# Side-chain changes in a minibinder against a DUF6614 family protein

The target is a DUF6614 family protein from Paracoccaceae.

Target sequence: MAYHMHTIFNLKPGVAADAFQSALADFATHLCGNDLLLEVGTLGRRHRNPSLDTDKERDHEFFVTMTFSSRSQADNAVERIRACSEPLLALHRAVYGKVRDQVFTCFEDI

Starting binder: NRARRRIRRLERQIRFYLRQLRRISASGGLNTPRGRRRFRRLKRRLFRAKYQLYRVSRDPSITPAERAAADAAGDAKQDAFMDRFLPYYYDD

A model of the two together, with the target as the first chain:
């Protein structure tokens, strides 16, 4: 059963969206190559549609979803990151070093 | 100015939370369930305060230079947390 981590966030000042997307792609490619991620979704920029965007509480400008093949795969990815071993440590740092205010929400397929 | 006062308060809170996190680590608190629970609580407060700093610094009364300074201060503290406590970042 697929397991999704949906992330909303802002980019740090001076960070271009394409620079972030490149870092995320490298990180995701490494995770996928190690059976730690199924896929990464499209990087999206928030549009404050007056009718459809009803969230008055959050001010995050970007989202991306990382999809794991199972809850176990997601748990394994976290455990591998916690080990702080290269090259994953540097790949992960390249991503989180570019963002701020991130909020994670996890969903399972029904 | 109310926004400036709140920015200063949030910056002090962020410094305080990071200091307390460092104290828990230095005292071996991360090796105990109680210390890990306190660490997680302070981590949540740190990141919540940082998000509030972002929001308040965008008040119309805050100049671009002041906003940039607040962003830099908050980002530096987030980076300091990640550099030292990465293994505990996903602990919740």
């Amino acid at each position: 059963m697929a397991y999704h981590m949906h992330t909303i966030f802002n980019l740090k000042p001076g960070v271009a969206a394409d620079a972030f997307q490149s870092a995320l792609a490298d990180f995701a490619t490494h995770l996928c190559g190690n059976d730690l991620l199924l896929e990464v979704g499209t990087l999206g920029r928030r549009h404050r549609n007056p009718s459809l965007d009803t969230d008055k509480e959050r001010d995050h400008e970007f989202f991306v979803t990382m999809t794991f093949s199972s809850r176990s795969q997601a748990d394994n990815a976290v455990e591998r990151i916690r080990a702080c071993s290269e090259p994953l440590l540097a790949l992960h740092r390249a991503v989180y070093g570019k963002v701020r205010d991130q909020v994670f929400t996890c969903f399972e397929d029904i | 100015n109310r926004a400036r006062r709140r920015i200063r308060r949030l910056e002090r809170q962020i410094r305080f939370y990071l200091r307390q996190l460092r104290r828990i680590s230095a005292s071996g608190g991360l090796n105990t369930p109680r210390g890990r629970r306190r660490f997680r609580r302070l981590k949540r407060r740190l990141f919540r305060a940082k998000y509030q700093l972002y929001r308040v610094s965008r008040d119309p009364s805050i100049t671009p230079a002041e906003r940039a300074a607040a962003d830099a201060a908050g980002d530096a503290k987030q980076d300091a947390f990640m550099d030292r406590f990465l293994p505990y970042y996903y602990d919740d």

All structures and binding effects described here are computed rather than measured.

## D75W and L86E

In binder helix 3, D75 rests against target K12 and forms a salt bridge with target R100, while L86 lies against target C84 and Y96. Replacing both is predicted to impair binding severely. The variant cannot be placed reliably, so its contacts are unknown. Losing an ion pair and putting charge into a largely nonpolar contact could each contribute.

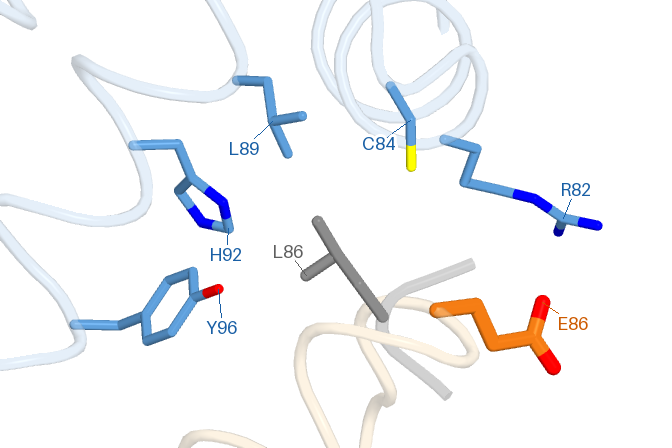
L86E, with the variant laid onto the earlier pose near target C84 and Y96, shows the old side chain in gray, the new in orange and target residues in blue. Only one of the repeated predictions is pictured each time, with dashes for its possible hydrogen bonds; a bond that most other predictions lack is treated as absent in the text.

## K50L and D71E

Binder K50, in helix 2, forms a salt bridge with target D101, and D71, in helix 3, forms another with target R100. The variant ranks higher and becomes the template for further changes. L50 only grazes D101, while E71 keeps its bridge and also reaches target P13. Binder Y54 now meets R100, and binder Y90 meets target I81. Glutamate's extra reach may help, and the lysine's bridge appears dispensable.

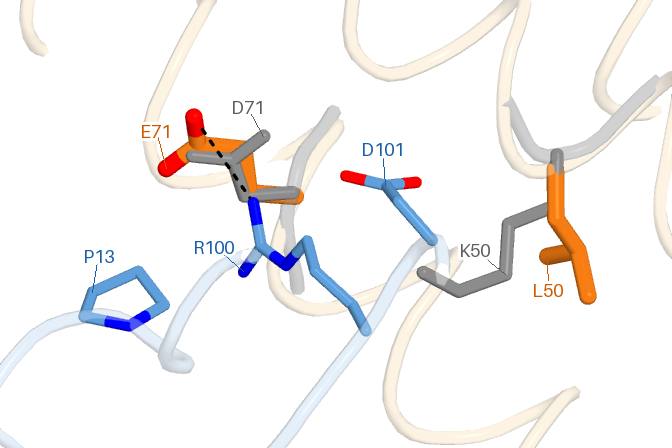
D71E and K50L are shown with target P13, R100 and D101.

## Y51R and P87W

In helix 2, binder Y51 hydrogen-bonds to target D59 and contacts H60 and D101. In helix 3, P87 touches target C84 and makes a backbone hydrogen bond to target R82. The pair is computed to be strongly unfavorable. R51 scarcely reaches D101, and W87 keeps its backbone bond but leans on R82 instead of C84. Either lost fit could be responsible.

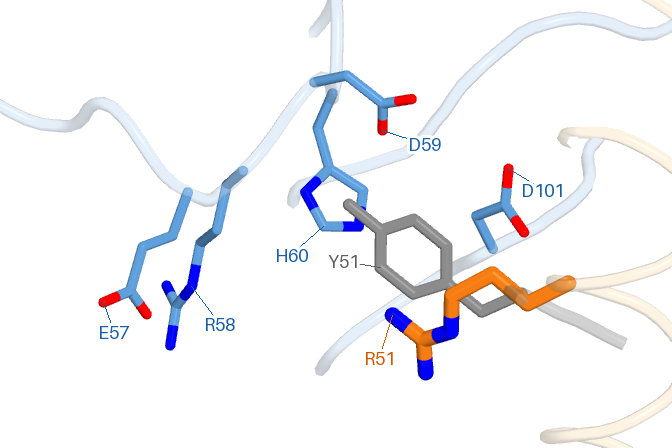
Y51R is shown with target D59, H60 and D101.

## F47L and Y89H

Binder F47, in helix 2, just brushes target Q102, whereas Y89, in helix 3, hydrogen-bonds to it and lies against target F104. This variant is predicted to bind much more weakly. L47 has no lasting target contact, and H89 retains F104 but loses the hydrogen bond, perhaps because histidine is too short.

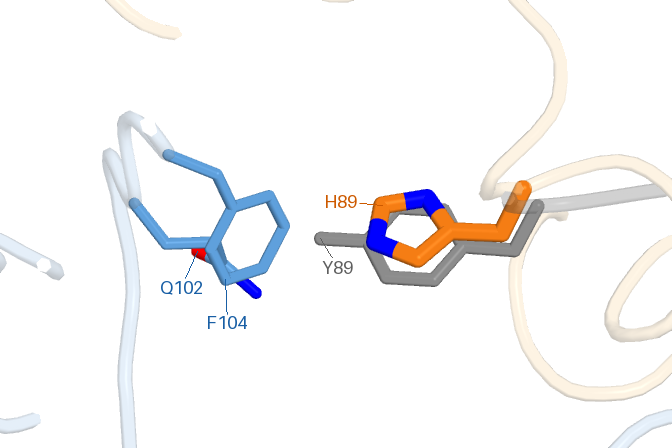
Y89H is shown with target Q102 and F104.

## Y51R and D75H

These changes replace the binder tyrosine beside target D59, H60 and D101 and the aspartate beside target K12 and R100. Together they are predicted to improve binding, and both enter the template. R51 rests against D101, H75 keeps K12 and hydrogen-bonds to R100, and binder R58 gains a salt bridge with D59. Position 75 apparently needs no negative charge. Since Y51R is tolerated here, P87W becomes the likelier cause of the earlier decline.

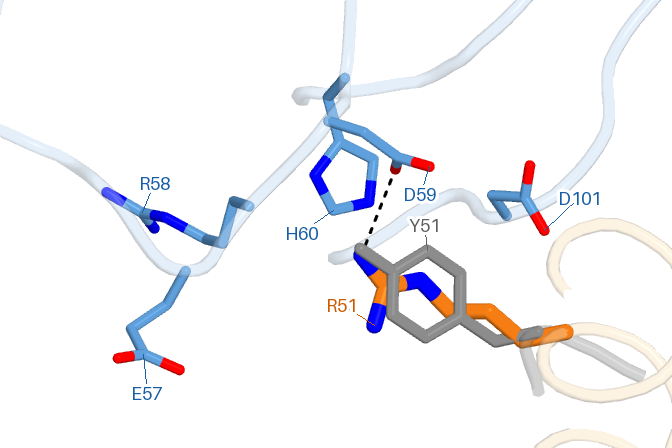
Y51R is shown beside target E57, D59, H60 and D101.

## D79F and Y89F

In helix 3, binder D79 forms a salt bridge with target K12, and Y89 hydrogen-bonds to target Q102 beside F104. With phenylalanine at both positions, the design ranks far lower. No dependable binding mode emerges. Phenylalanine can supply neither polar interaction, which plausibly explains the decline.

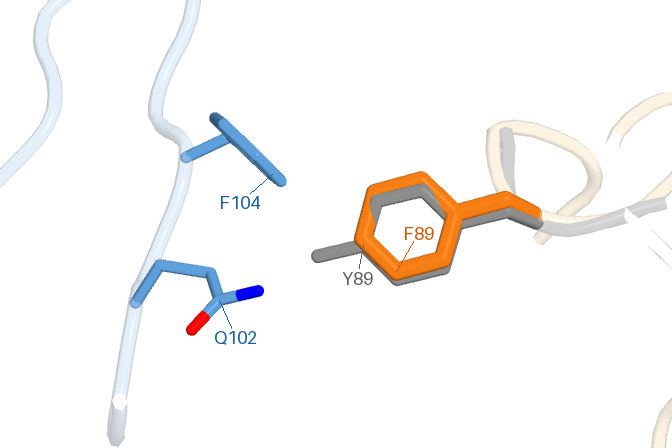
Y89F is shown with target Q102 and F104.

## L86W and Y90I

Binder L86 currently touches target I81 and C84. Y90, in the loop after helix 3, contacts target V78, H92 and F104 and hydrogen-bonds to H92. The changes are predicted to diminish binding. W86 takes over the H92 bond but leaves C84, as does binder P87, while I90 keeps only V78 and F104. The new bond may not repay the loss of the tyrosine ring and the C84 contacts.

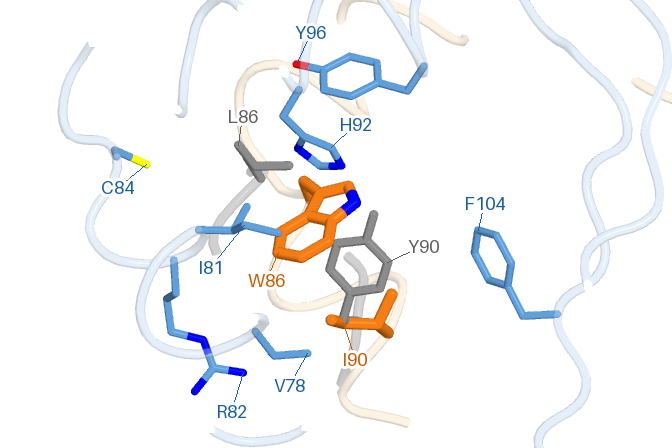
L86W and Y90I are shown with target V78, I81, C84, H92 and F104.

## Y54L and L86Y

Binder Y54, in helix 2, lies against target R100, and L86 against target I81 and C84. Swapping the two residue types is computed to be highly unfavorable. The resulting arrangement is too uncertain to interpret. Leucine lacks the flat ring that suits an arginine neighbor, and tyrosine may crowd position 86.

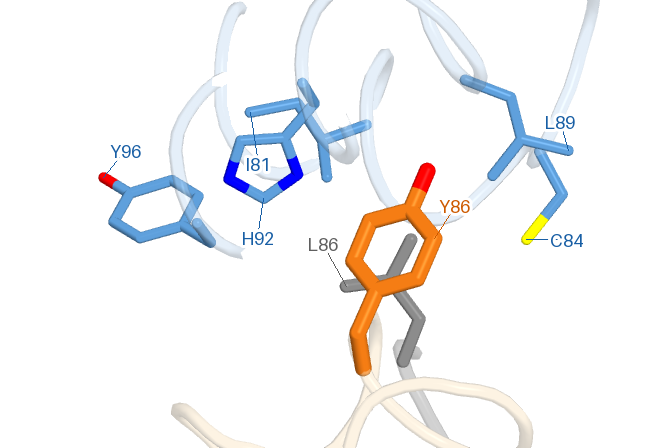
L86Y is shown with target I81, C84, H92 and Y96.

## Y54R and E71Q

Both original binder residues engage target R100, Y54 through close contact and E71 through a salt bridge. Predicted binding is greatly diminished when they are replaced. The binder shifts, R54 pairs with target D59 and D101, and Q71 makes no stable contact. Adding positive charge and removing negative charge near R100 probably disturbs the original fit more than the new bridges can offset.

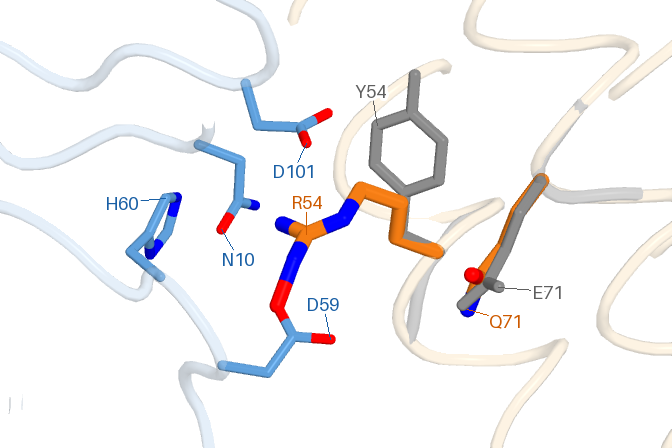
Y54R and E71Q are shown near target D59 and D101, with the old binder laid onto the new pose.

## L86Q and Y90L

Binder L86 supplies nonpolar contact with target I81 and C84, while Y90 spans target V78, H92 and F104. The variant ranks lower than the template. Q86 hydrogen-bonds to H92 and touches target Y96, and L90 retains only F104. As with Y90I, an aliphatic side chain seems to cover this patch less well, although the change at 86 may share the cost.

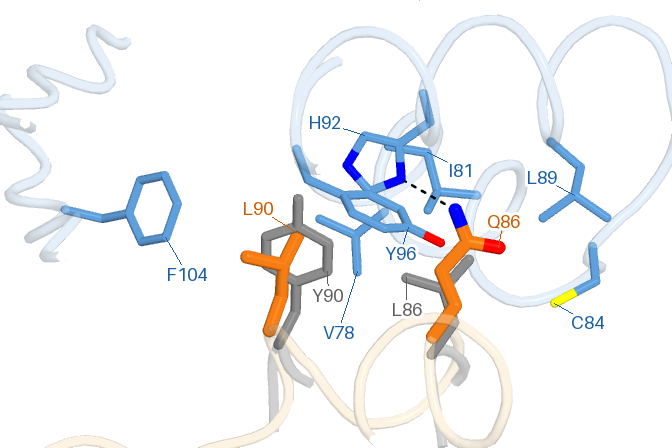
L86Q and Y90L are shown with target I81, C84, H92, Y96 and F104.

## R51H and R58D

In helix 2, binder R51 touches target D101, while binder R58 bridges to target D59 but sits near the like-charged target R100. This variant is predicted to bind more tightly and becomes the template. H51 hydrogen-bonds to D59 and contacts target H60 and D101. D58 makes no persistent contact, and binder R55 takes up the D59 bridge. A better-fitting ring at 51 and relief of repulsion at 58 may both help.

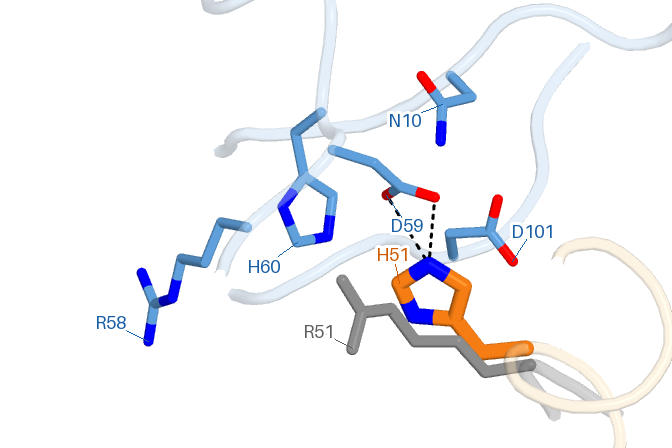
R51H is shown with target D59, H60 and D101.

## H75M and M82L

In helix 3, binder H75 contacts target K12 and P13 and hydrogen-bonds to R100, while M82 rests on target Y96. The changes are predicted to impair binding sharply. M75 and L82 keep the same neighbors, but the R100 hydrogen bond disappears. That suggests a need for a polar group at 75, though leucine may also fit Y96 less well.

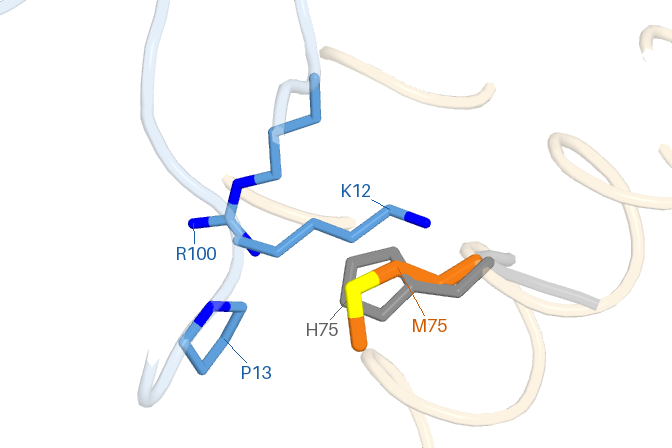
H75M is shown with target K12, P13 and R100.

## M82F and Y90F

Binder M82 touches target Y96, and Y90 contacts target I81, H92 and F104, with a hydrogen bond to H92. The double replacement is computed to be unfavorable. F82 stays against Y96. F90 retains H92 and F104 and gains a backbone bond to target R82, but loses I81 and the H92 bond. Binder Y89 also loses its bond to target Q102. The missing hydroxyl at 90 is a plausible contributor.

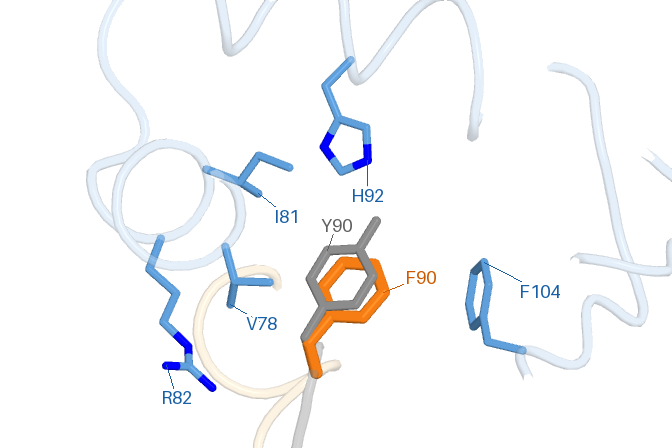
Y90F is shown with target I81, R82, H92 and F104.

## Y54R and P87W

Binder Y54 lies against target R100, and P87 sits by target C84 with a backbone bond to target R82. The combination ranks much lower. Its position on the target is unresolved. Each change has already appeared in a poorly ranked variant, and charge repulsion at 54 or excess bulk at 87 could be involved.

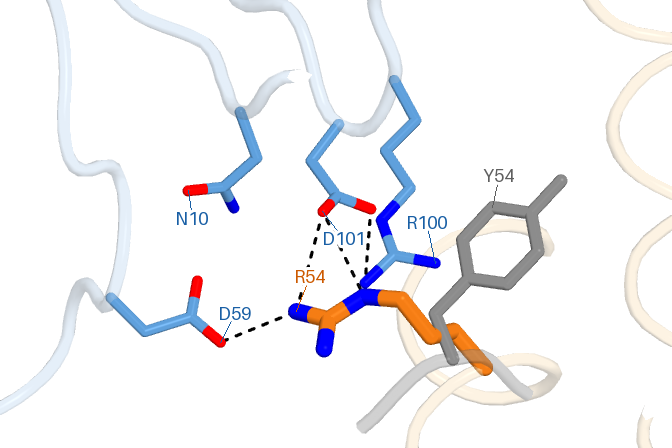
Y54R is shown with target D59, R100 and D101.

## R55Y and H75D

In helix 2, binder R55 bridges to target D59 and hydrogen-bonds to the backbone of target E57. H75 contacts target K12, P13 and R100. A large loss of binding is predicted. Y55 hardly meets D59, and binder H51 loses D59 and H60. D75 restores the R100 salt bridge but gives up P13. Without R55, binder D58 lies near the like-charged D59, so the arginine may both anchor this loop and balance its charge.

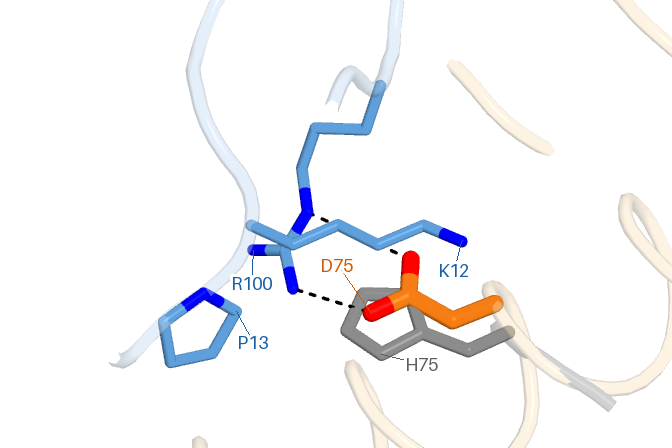
H75D is shown with target K12, P13 and R100.

## M82W and Y89L

Binder M82 contacts target Y96, while Y89 engages target Q102 and F104. This variant is predicted to bind more weakly. W82 extends across all three target residues, and L89 merely skims target H92. The tryptophan may partly fill the vacated space, but it does not replace the Q102 hydrogen bond.

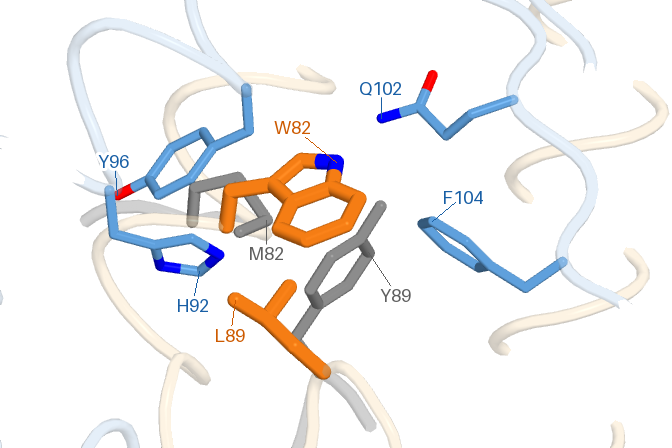
M82W and Y89L are shown with target H92, Y96, Q102 and F104.

## Y54M and L86M

Binder Y54 touches target R100, and L86 now lies against target C84 and Y96. With methionine at both sites, the design ranks far lower. M54 still meets R100, while M86 exchanges C84 for target I81 and H92. Binder H51 and R55 lose part of their hold on target residues 57–60. Flexible side chains may position the helices less well, but the contacts do not fully explain so large a decline.

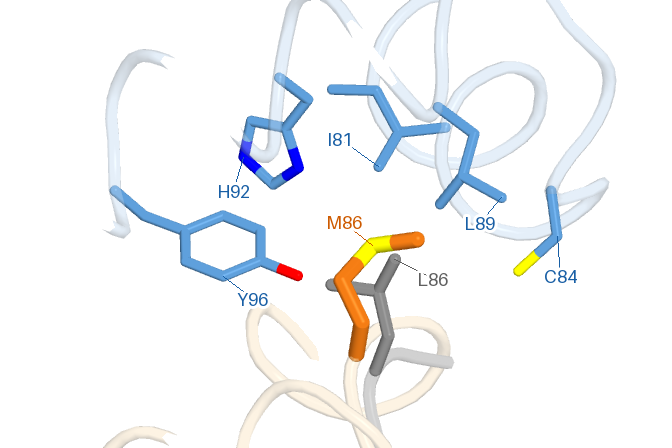
L86M is shown with target I81, C84, H92 and Y96.

## Q78V and Y89W

In helix 3, binder Q78 hydrogen-bonds to the backbone of target V99 and touches R100, while Y89 bonds to target Q102 beside F104. The changes are computed to be very unfavorable. Binder V78 falls out of contact, and W89 touches target Y96, Q102 and F104 without a hydrogen bond. Binder D79 also loses its bridge to target K12. Added nonpolar surface seems a poor substitute for these polar links.

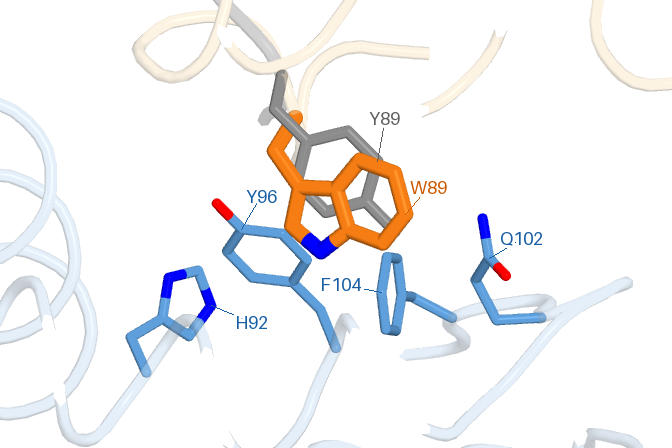
Y89W is shown with target Y96, Q102 and F104.

## H51R and Y54R

Binder H51 hydrogen-bonds to target D59 and touches H60 and D101, while Y54 adjoins target R100. Arginine at both positions is predicted to impair binding greatly. No trustworthy complex is obtained. An earlier template tolerates R51, whereas every variant with R54 ranks far lower, making position 54 the likelier source.

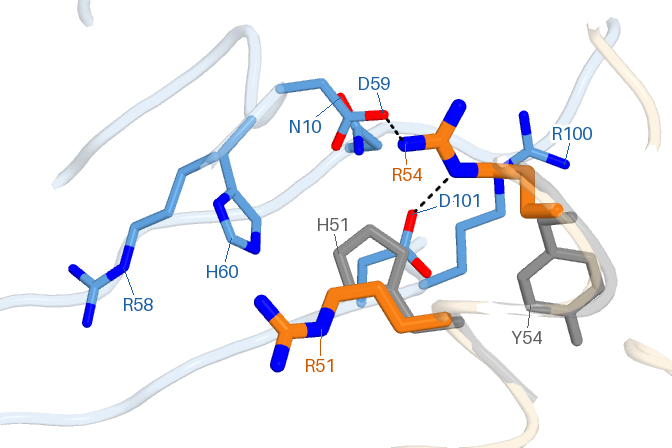
Y54R and H51R are shown with target D59, H60, R100 and D101.

## The final design

The best design is the template produced by R51H and R58D. It differs from the start by K50L, Y51H, R58D, D71E and D75H, ranks far higher, and has a confidently predicted interface.

Final binder: NRARRRIRRLERQIRFYLRQLRRISASGGLNTPRGRRRFRRLKRRLFRALHQLYRVSDDPSITPAERAAAEAAGHAKQDAFMDRFLPYYYDD

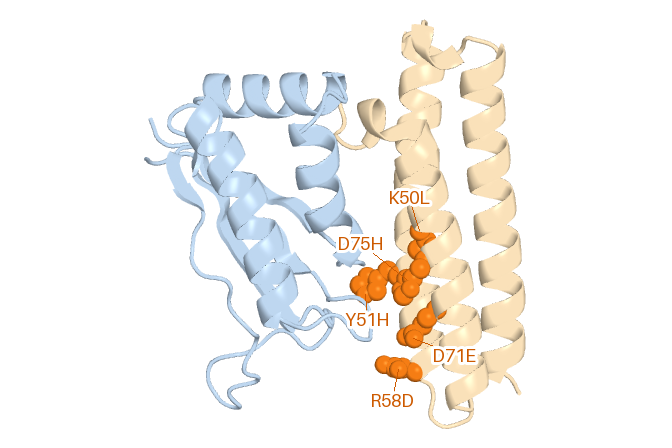
The final complex shows the target in pale blue, the binder in pale orange and the changed side chains as orange spheres.

## What the predictions favor

Because the changes come in pairs, individual preferences remain inferences. Around target R100, the predictions favor an aromatic ring at binder position 54, glutamate at 71, histidine at 75 and glutamine at 78, which also bonds to the V99 backbone. Binder D79 supplies a countercharge for target K12. At target E57, D59 and H60, they favor a hydrogen-bonding ring at binder position 51 and arginine at 55. Positive charge appears unnecessary at 50 and 58.

Toward the binder's C-terminus, M82, L86 and P87 provide modestly sized nonpolar surfaces for target Y96 and C84. Tyrosines at 89 and 90 combine contact with target F104 and hydrogen bonds to Q102 and H92, respectively.

The predictions argue against arginine at 54, tryptophan at 87, and replacing L86 or the tyrosines at 54, 89 and 90. They also disfavor trading the polar partners of target K12, D59, V99 and R100 for hydrophobic side chains.